The starting design was an 80-residue minibinder set against a putative DnaT-like domain-containing protein from Pseudochrobactrum.

Target sequence: MPITSTISSYASTEQFKAHCEALGHSLVEFTDSDIHYALRNASEYLDATYGSRFIGETATFGQSLAWPRKRAKFQGRFFPDNEIPEKIITASCEAAFASLAGVGEDQELSVIENILSGLIQPEQAGASVFGSVARVQHGSV

Starting binder sequence: DVLRVLEKHGVRLRRVEDVGSKEPPFSRVEIELPDGTVVTLFRKRKEIYVDVDGEVYRVESASSEEWRKIFRILKELAAQ

The predicted pose of the binder on its target:
């Protein structure tokens, strides 16, 4: 009988509570069950929204979440392939709180993408062919 | 039943067929009620939606106050 830790969310309840305390996010209205569901949903949201754009590649075939990742280079260094980056944990906590509090999406999406800066690649739109490479030209015309 | 409770508390709902198929919902809370009904409260774009066992309803108000009211009602139902 293998004892395997299967992560169902990037952030733990304790990490979430510490995050909210540091930012002054009130949790008075919410139970631990509410928080647990919010953290699971936040992890699923991040993976669904950004999973195809995360740097590196999944560390283990078939892993339940998009992180940890191997060959994930950030600011000249590789993340360990057995760790969840702090930025992923922070983004999960913010997404979870937004779900609990019912925050409007426009502002919270900007916050989450700012936190994930450097961990996600630009989305490839219409670059499926190498027929031409659009290069920025500094000629004023 | 859950819809009747929501409407009793002033939550105006309208059945919708499609909310955009492949966009993940931004704000999302899933609650299982004691009778096994699964209710999902979520936002898409700016609107609030309630999914009751696969039937999706749009909430007339999109305010955060309405969201928190619905969430509170659903938690009370889940606690019975």
């Amino acid at each position: 009988m293998p004892i395997t830790s299967t992560i169902s969310s990037y952030a733990s309840t304790e990490q979430f509570k510490a995050h909210c305390e540091a930012l002054g996010h009130s949790l008075v209205e919410f139970t631990d069950s509410d928080i647990h569901y919010a953290l699971r949903n936040a992890s699923e949201y991040l993976d669904a929204t950004y999973g195809s754009r995360f740097i590196g590649e999944t560390a283990t075939f078939g892993q339940s979440l998009a992180w940890p990742r191997k060959r994930a280079k950030f600011q000249g260094r590789f993340f360990p392939d057995n760790e969840i980056p702090e930025k992923i944990i922070t983004a999960s906590c913010e997404a979870a709180f937004a779900s609990l509090a019912g925050v409007g999406e426009d502002q919270e999406l900007s916050v989450i993408e700012n936190i994930l800066s450097g961990l996600i690649q630009p989305e490839q739109a219409g670059a499926s062919v190498f027929g031409s490479v659009a290069r920025v030209q500094h000629g004023s015309v | 039943d859950v819809l009747r409770v929501l409407e009793k508390h002033g939550v105006r709902l309208r059945r919708v067929e499609d909310v955009g198929s492949k966009e993940p919902p931004f704000s999302r809370v899933e609650i299982e009620l004691p009778d096994g009904t699964v209710v999902t409260l979520f936002r898409k774009r700016k609107e609030i939606y309630v999914d009751v066992d696969g039937e999706v309803y749009r909430v007339e108000s999109a305010s955060s106050e309405e969201w928190r009211k619905i969430f509170r009602i659903l938690k009370e139902l889940a606690a019975q």

Binder Phe26, in a loop, lay against target Tyr45, Ala98, Glu105, Glu108, Leu109 and Ile112. From the binder's second and third strands and second helix, Ser27, Arg28, Arg43, Ser64 and Trp67 hydrogen-bonded to target Ser99, Gly102 and Val103, where a helix gives way to a loop. Binder Phe71 rested on target Leu100, while binder Lys46 and Lys75 formed salt bridges with target Asp106 and Asp34, respectively. All structures and binding outcomes described here were computed, not measured.

Carrying p.Arg28Tyr/p.Phe71Met, the first mutant was predicted to bind more weakly than the starting design. Binder Arg28 had bonded through its backbone to target Ser99, and binder Phe71 had covered target Leu100. The mutant could not be placed reliably, so neither the lost charge nor the lost phenyl ring could be singled out. The starting design remained the running best.

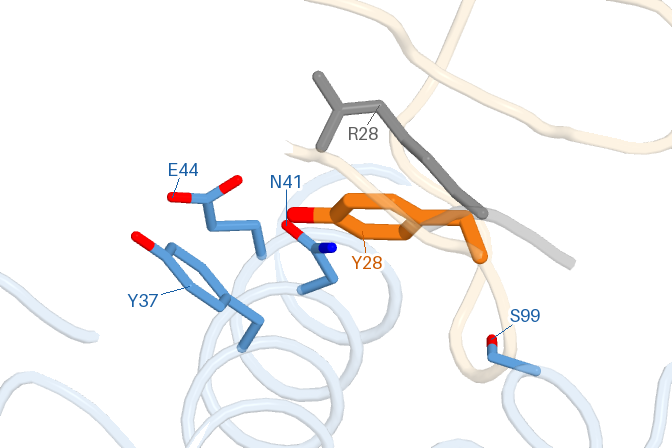
Close-up of p.Arg28Tyr laid onto the earlier design's pose, with the old side chain gray, the new one orange and target Tyr37, Asn41, Glu44 and Ser99 blue. Each close-up shows one of several predicted models, with close polar atoms joined by dashes; some don't hold up in repeat predictions, and the text doesn't count them.

The p.Phe26Tyr/p.Val29Lys mutant was assessed next, and the computed verdict was detrimental. Binder Phe26 had occupied a partly nonpolar patch, and binder Val29, on the second strand, had grazed target Asn41 and Ser99. The added hydroxyl or charge may have been hard to accommodate, but no dependable pose emerged to show which.

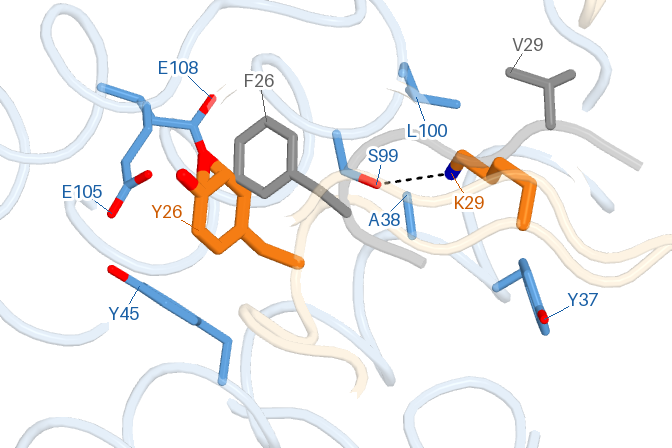
Close-up of p.Phe26Tyr/p.Val29Lys with target Tyr37, Ala38, Tyr45, Ser99, Leu100, Glu105 and Glu108.

In the model, p.Lys46Gly/p.Trp67Phe strengthened binding. Binder loop position 46 gave up its salt bridge to target Asp106, while Phe67, lacking the indole nitrogen, lost the bond to the target Ser99 backbone but stayed against Gly102. Binder Pro24 gained contact with target Tyr45 and Ala48, and binder Lys75 lost its packing against target Asp34. A small repositioning may have outweighed these losses. Both mutations were carried forward.

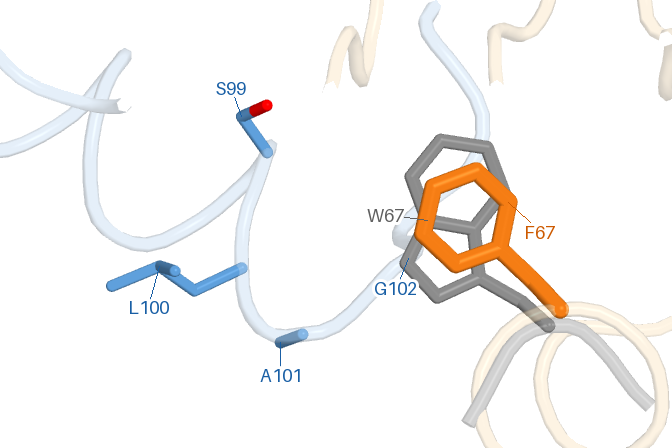
Close-up of p.Trp67Phe with target Ser99, Leu100, Ala101 and Gly102.

In this binder, p.Pro25Leu/p.Val29Gln boosted predicted binding. Binder Pro25 had only brushed target Tyr45, whereas Leu25 made a backbone hydrogen bond to target Asn41, possibly helped by a less constrained loop. At binder position 29, the glutamine amide bonded to both the backbone and side chain of target Ser99, which valine's side chain cannot do. Either change could have contributed, and both were kept.

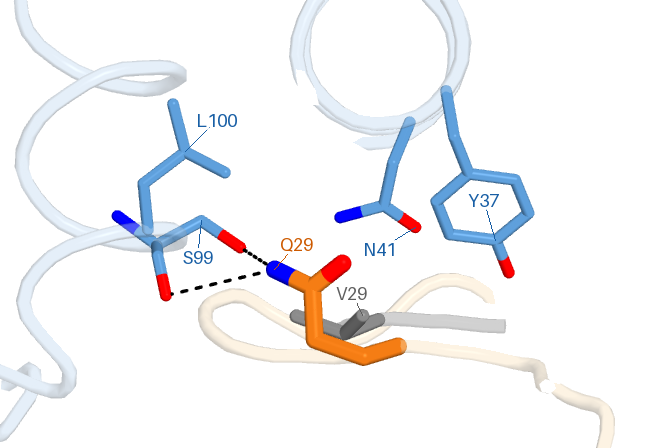
Close-up of p.Val29Gln with target Tyr37, Asn41, Ser99 and Leu100.

Judged against the running best, the p.Arg68Thr mutant's modelled hold was looser. Binder Arg68, on the second helix, had both lain against target Ala101 and hydrogen-bonded to its backbone. Threonine preserved only the packing, presumably because its hydroxyl could not reach as far. Arginine was retained.

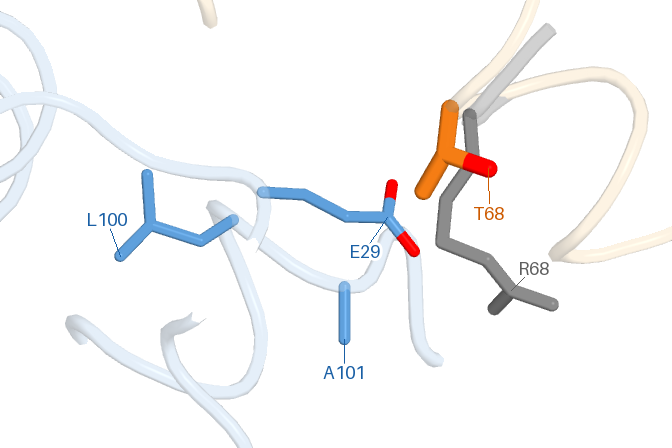
Close-up of p.Arg68Thr with target Glu29, Leu100 and Ala101.

With p.Ser27Thr, the design was predicted to be a far stronger binder than the running best. This second-strand residue kept its hydrogen bond to the target Val103 backbone and now also nestled against target Ser99 and Gly102. Binder Phe26 gained a backbone bond to target Asn41, although binder Arg43 lost packing against target Val103 and Gly104. Threonine's extra methyl probably filled a small gap, and its preference for strands may have helped. This became the running best.

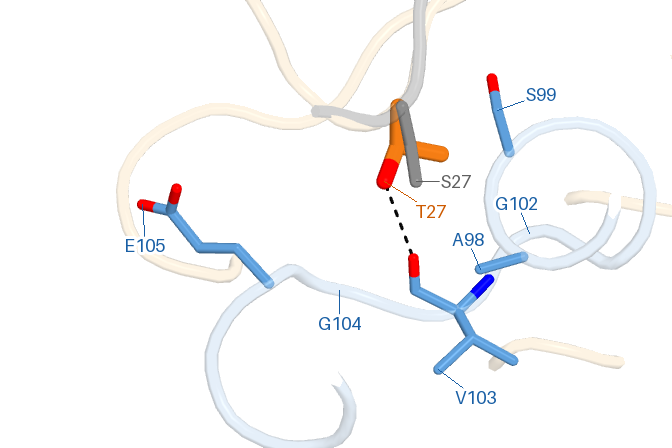
Close-up of p.Ser27Thr with target Ala98, Ser99, Gly102, Val103, Gly104 and Glu105.

The computed verdict on p.Arg43Gln was strongly detrimental. Binder Arg43, on the third strand, had bonded to the target Gly102 backbone, and glutamine reached the backbones of both Gly102 and Val103. Binder Thr27, however, exchanged its packing against target Ser99 and Gly102 for Glu105, and binder Phe26 lost target Gly104. That disturbance, or the missing charge, apparently outweighed the extra hydrogen bond and a new salt bridge from binder Arg68 to target Glu29.

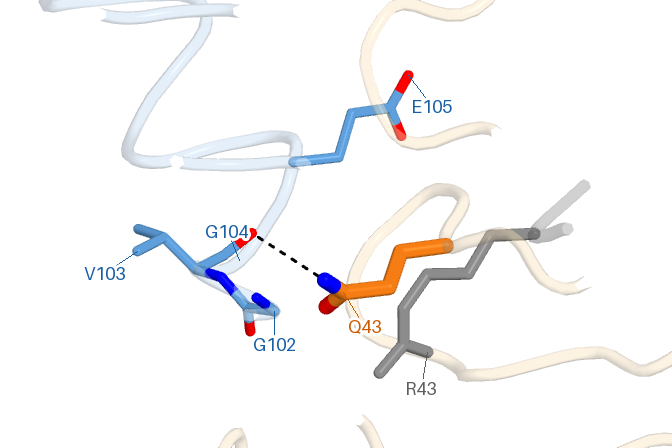
Close-up of p.Arg43Gln with target Gly102, Val103, Gly104 and Glu105.

The mutations p.Leu25Phe/p.Thr27Ser greatly weakened modelled binding. Binder Ser27 still bonded to target Val103 but lacked threonine's packing, and binder Phe25 merely skimmed target Asn41 and Tyr45. Binder positions 25 and 26 both lost their backbone bonds to target Asn41, and binder Phe71 left target Leu100. Reverting position 27 probably explained part of the decline, although the bulkier ring at 25 may have added to it.

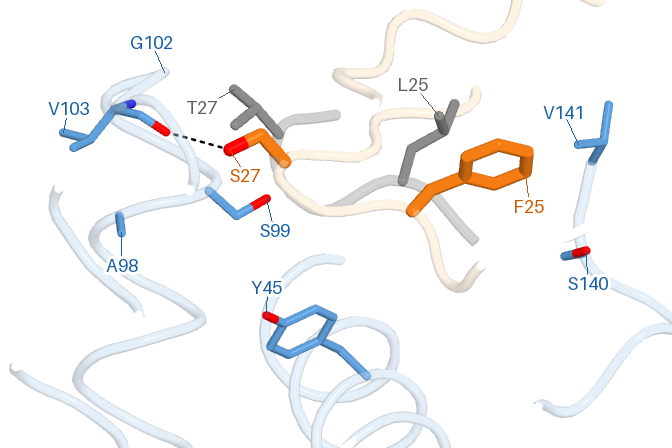
Close-up of p.Leu25Phe/p.Thr27Ser with target Tyr45, Ala98, Ser99, Gly102, Val103, Ser140 and Val141.

Introducing p.Arg43Ser reduced predicted binding. The short serine lost the bond to target Gly102 and made no lasting contact, although binder Phe26 gained a backbone bond to target Ser99. Since glutamine had bonded here and fared worse still, arginine's length or charge seemed to matter beyond hydrogen bonding alone.

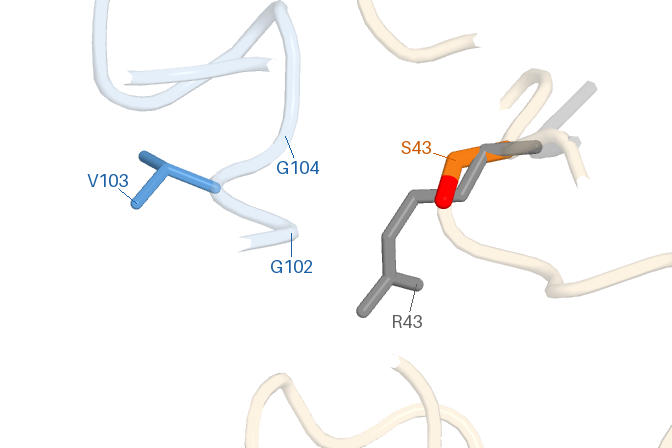
Close-up of p.Arg43Ser with target Gly102, Val103 and Gly104.

Relative to the running best, the predicted hold of p.Phe67Glu was much looser. Binder Phe67 had lain against target Gly102, as tryptophan had before it, and the mutant yielded no trustworthy pose. Glycine leaves backbone exposed for a ring to cover, whereas a carboxylate there would probably be poorly solvated and repelled by carbonyl oxygens.

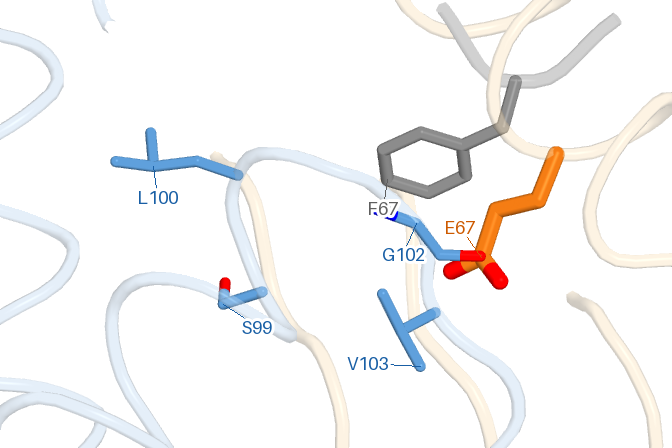
Close-up of p.Phe67Glu with target Ser99, Leu100, Gly102 and Val103.

Carrying p.Arg68Met, the binder was expected to be far weaker than the running best. Methionine touched target Phe30 as well as Ala101 but could not bond to the Ala101 backbone. Binder Phe26 also lost target Gly104, and binder Phe71 lost target Leu100. As with threonine, packing seemed a poor substitute for arginine's far-reaching, charged hydrogen-bond donor.

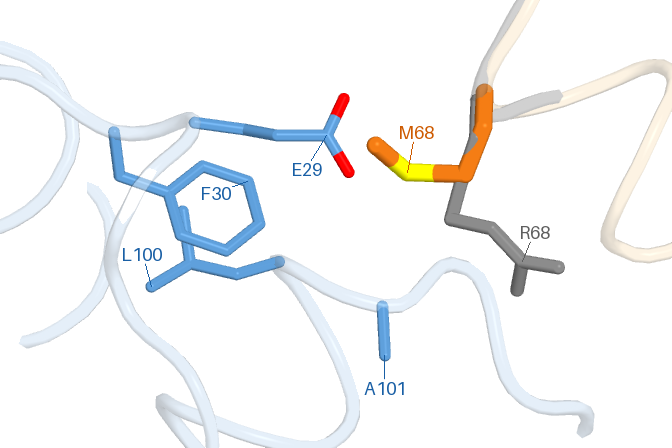
Close-up of p.Arg68Met with target Glu29, Phe30, Leu100 and Ala101.

For p.Thr27Phe/p.Gln29Phe, the model's verdict was severely detrimental. Binder Thr27 and Gln29 had hydrogen-bonded to target Val103 and Ser99, respectively, and phenyl rings can supply neither bond. They may also have crowded the strand against the target, but the pose was too uncertain to tell.

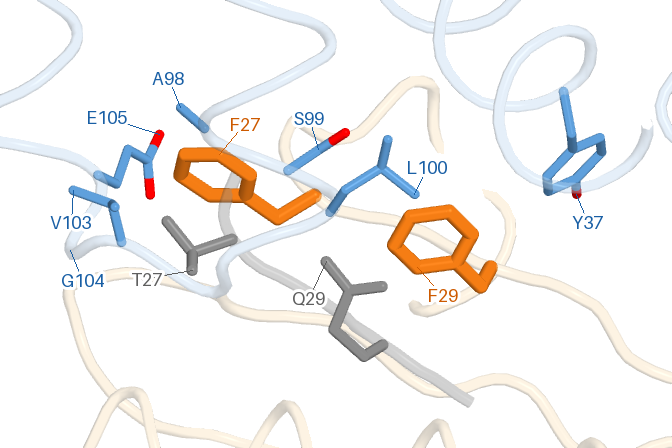
Close-up of p.Thr27Phe/p.Gln29Phe with target Tyr37, Ala98, Ser99, Leu100, Val103, Gly104 and Glu105.

The mutation p.Phe26His left predicted binding essentially unchanged. Histidine stayed against target Tyr45, Glu105 and Glu108 but lost Ala95, Ala98, Gly104 and the backbone bond to Asn41. The contacts did not explain this tolerance, though a polar ring may have suited the neighbouring glutamates. The running best kept Phe26.

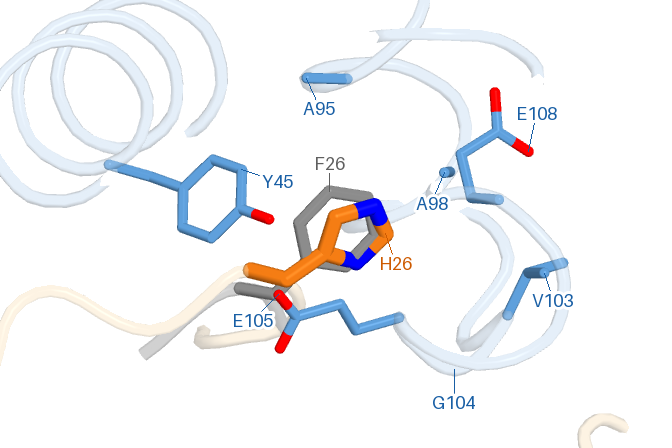
Close-up of p.Phe26His with target Tyr45, Ala95, Ala98, Val103, Gly104, Glu105 and Glu108.

In this background, p.Glu30Arg/p.Ser64Pro boosted computed binding. Binder Arg30, on the second strand, lay against target Tyr37 as glutamate had. Binder Pro64, in the second helix, gave up serine's bond to the target Gly102 backbone and made only glancing contacts, while binder Arg28 gained a hydrogen bond to target Asn41. Added positive charge near an acidic surface, or a stiffer helix start, might have been responsible. Both mutations entered the running best.

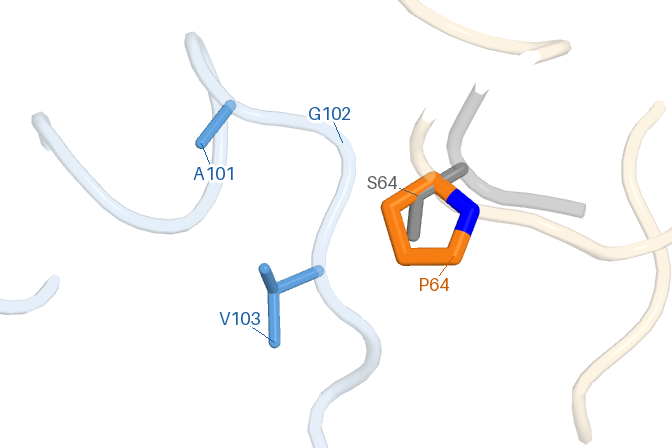
Close-up of p.Ser64Pro with target Ala101, Gly102 and Val103.

Compared with the running best, p.Arg72His/p.Lys75Arg had a looser modelled hold. On the binder's second helix, His72 lost arginine's salt bridge to target Glu29. Binder Arg75 kept lysine's bond to the target Glu29 backbone but lost the packing and salt bridge with Asp34, and binder Gln29 lost one bond to target Ser99. The broken ion pairs were a plausible cause, and preserving the charge at 75 had not preserved its pairing.

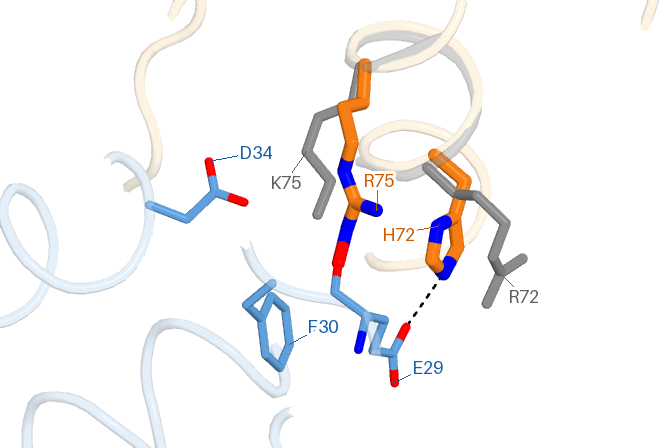
Close-up of p.Arg72His/p.Lys75Arg with target Glu29, Phe30 and Asp34.

Bearing p.Thr27Glu/p.Arg68Ile, the binder was predicted to be much weaker than the running best. The mutations removed the side chains that had bonded to the backbones of target Val103 and Ala101, and brought a negative charge near target Glu105. No reliable pose was obtained, and their effects could not be separated.

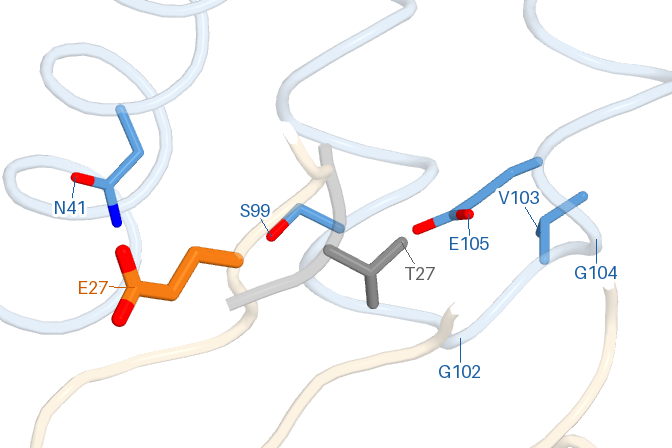
Close-up of p.Thr27Glu with target Asn41, Ser99, Gly102, Val103, Gly104 and Glu105.

The best design overall carried p.Pro25Leu/p.Ser27Thr/p.Val29Gln/p.Glu30Arg/p.Lys46Gly/p.Ser64Pro/p.Trp67Phe. It had a confidently modelled interface and was predicted to bind far better than the starting design.

Final binder sequence: DVLRVLEKHGVRLRRVEDVGSKEPLFTRQRIELPDGTVVTLFRKRGEIYVDVDGEVYRVESASPEEFRKIFRILKELAAQ

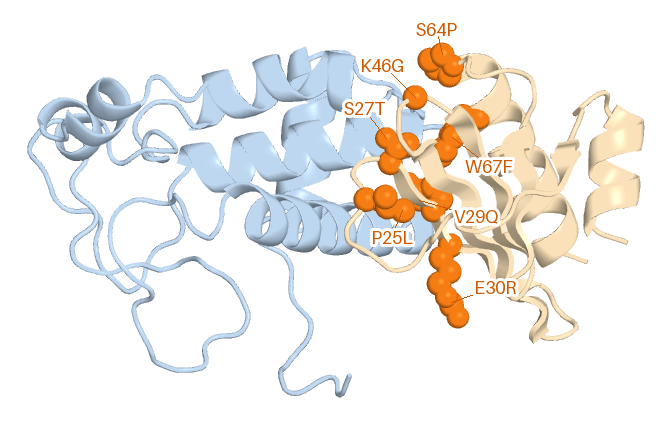
The whole final complex, with the target pale blue, the binder pale orange and side chains that differ from the start as orange spheres.

The predictions favored a binder whose residues 24–30 ran along the target, making backbone bonds to target Asn41 and Ser99 and presenting hydrogen-bond donors to the exposed backbone from Ser99 to Val103. The best evidence, from single mutations, supported the binder's small, branched, hydroxyl-bearing Thr27, its long, cationic Arg43 and Arg68, and an aromatic ring at 67 over target Gly102. Binder position 26 accepted either phenylalanine or histidine beside target Tyr45.

Support for binder Leu25, the Gln29 amide at target Ser99, and the Arg72 and Lys75 salt bridges to target Glu29 and Asp34 came only from paired mutations, as did that for binder Arg30, Gly46 and Pro64. The predictions disfavored a carboxylate at binder position 67, uncharged replacements at 43 and 68 and, less certainly, bulky or acidic residues at 27, and they did not reward extra contacts that came at the expense of existing ones.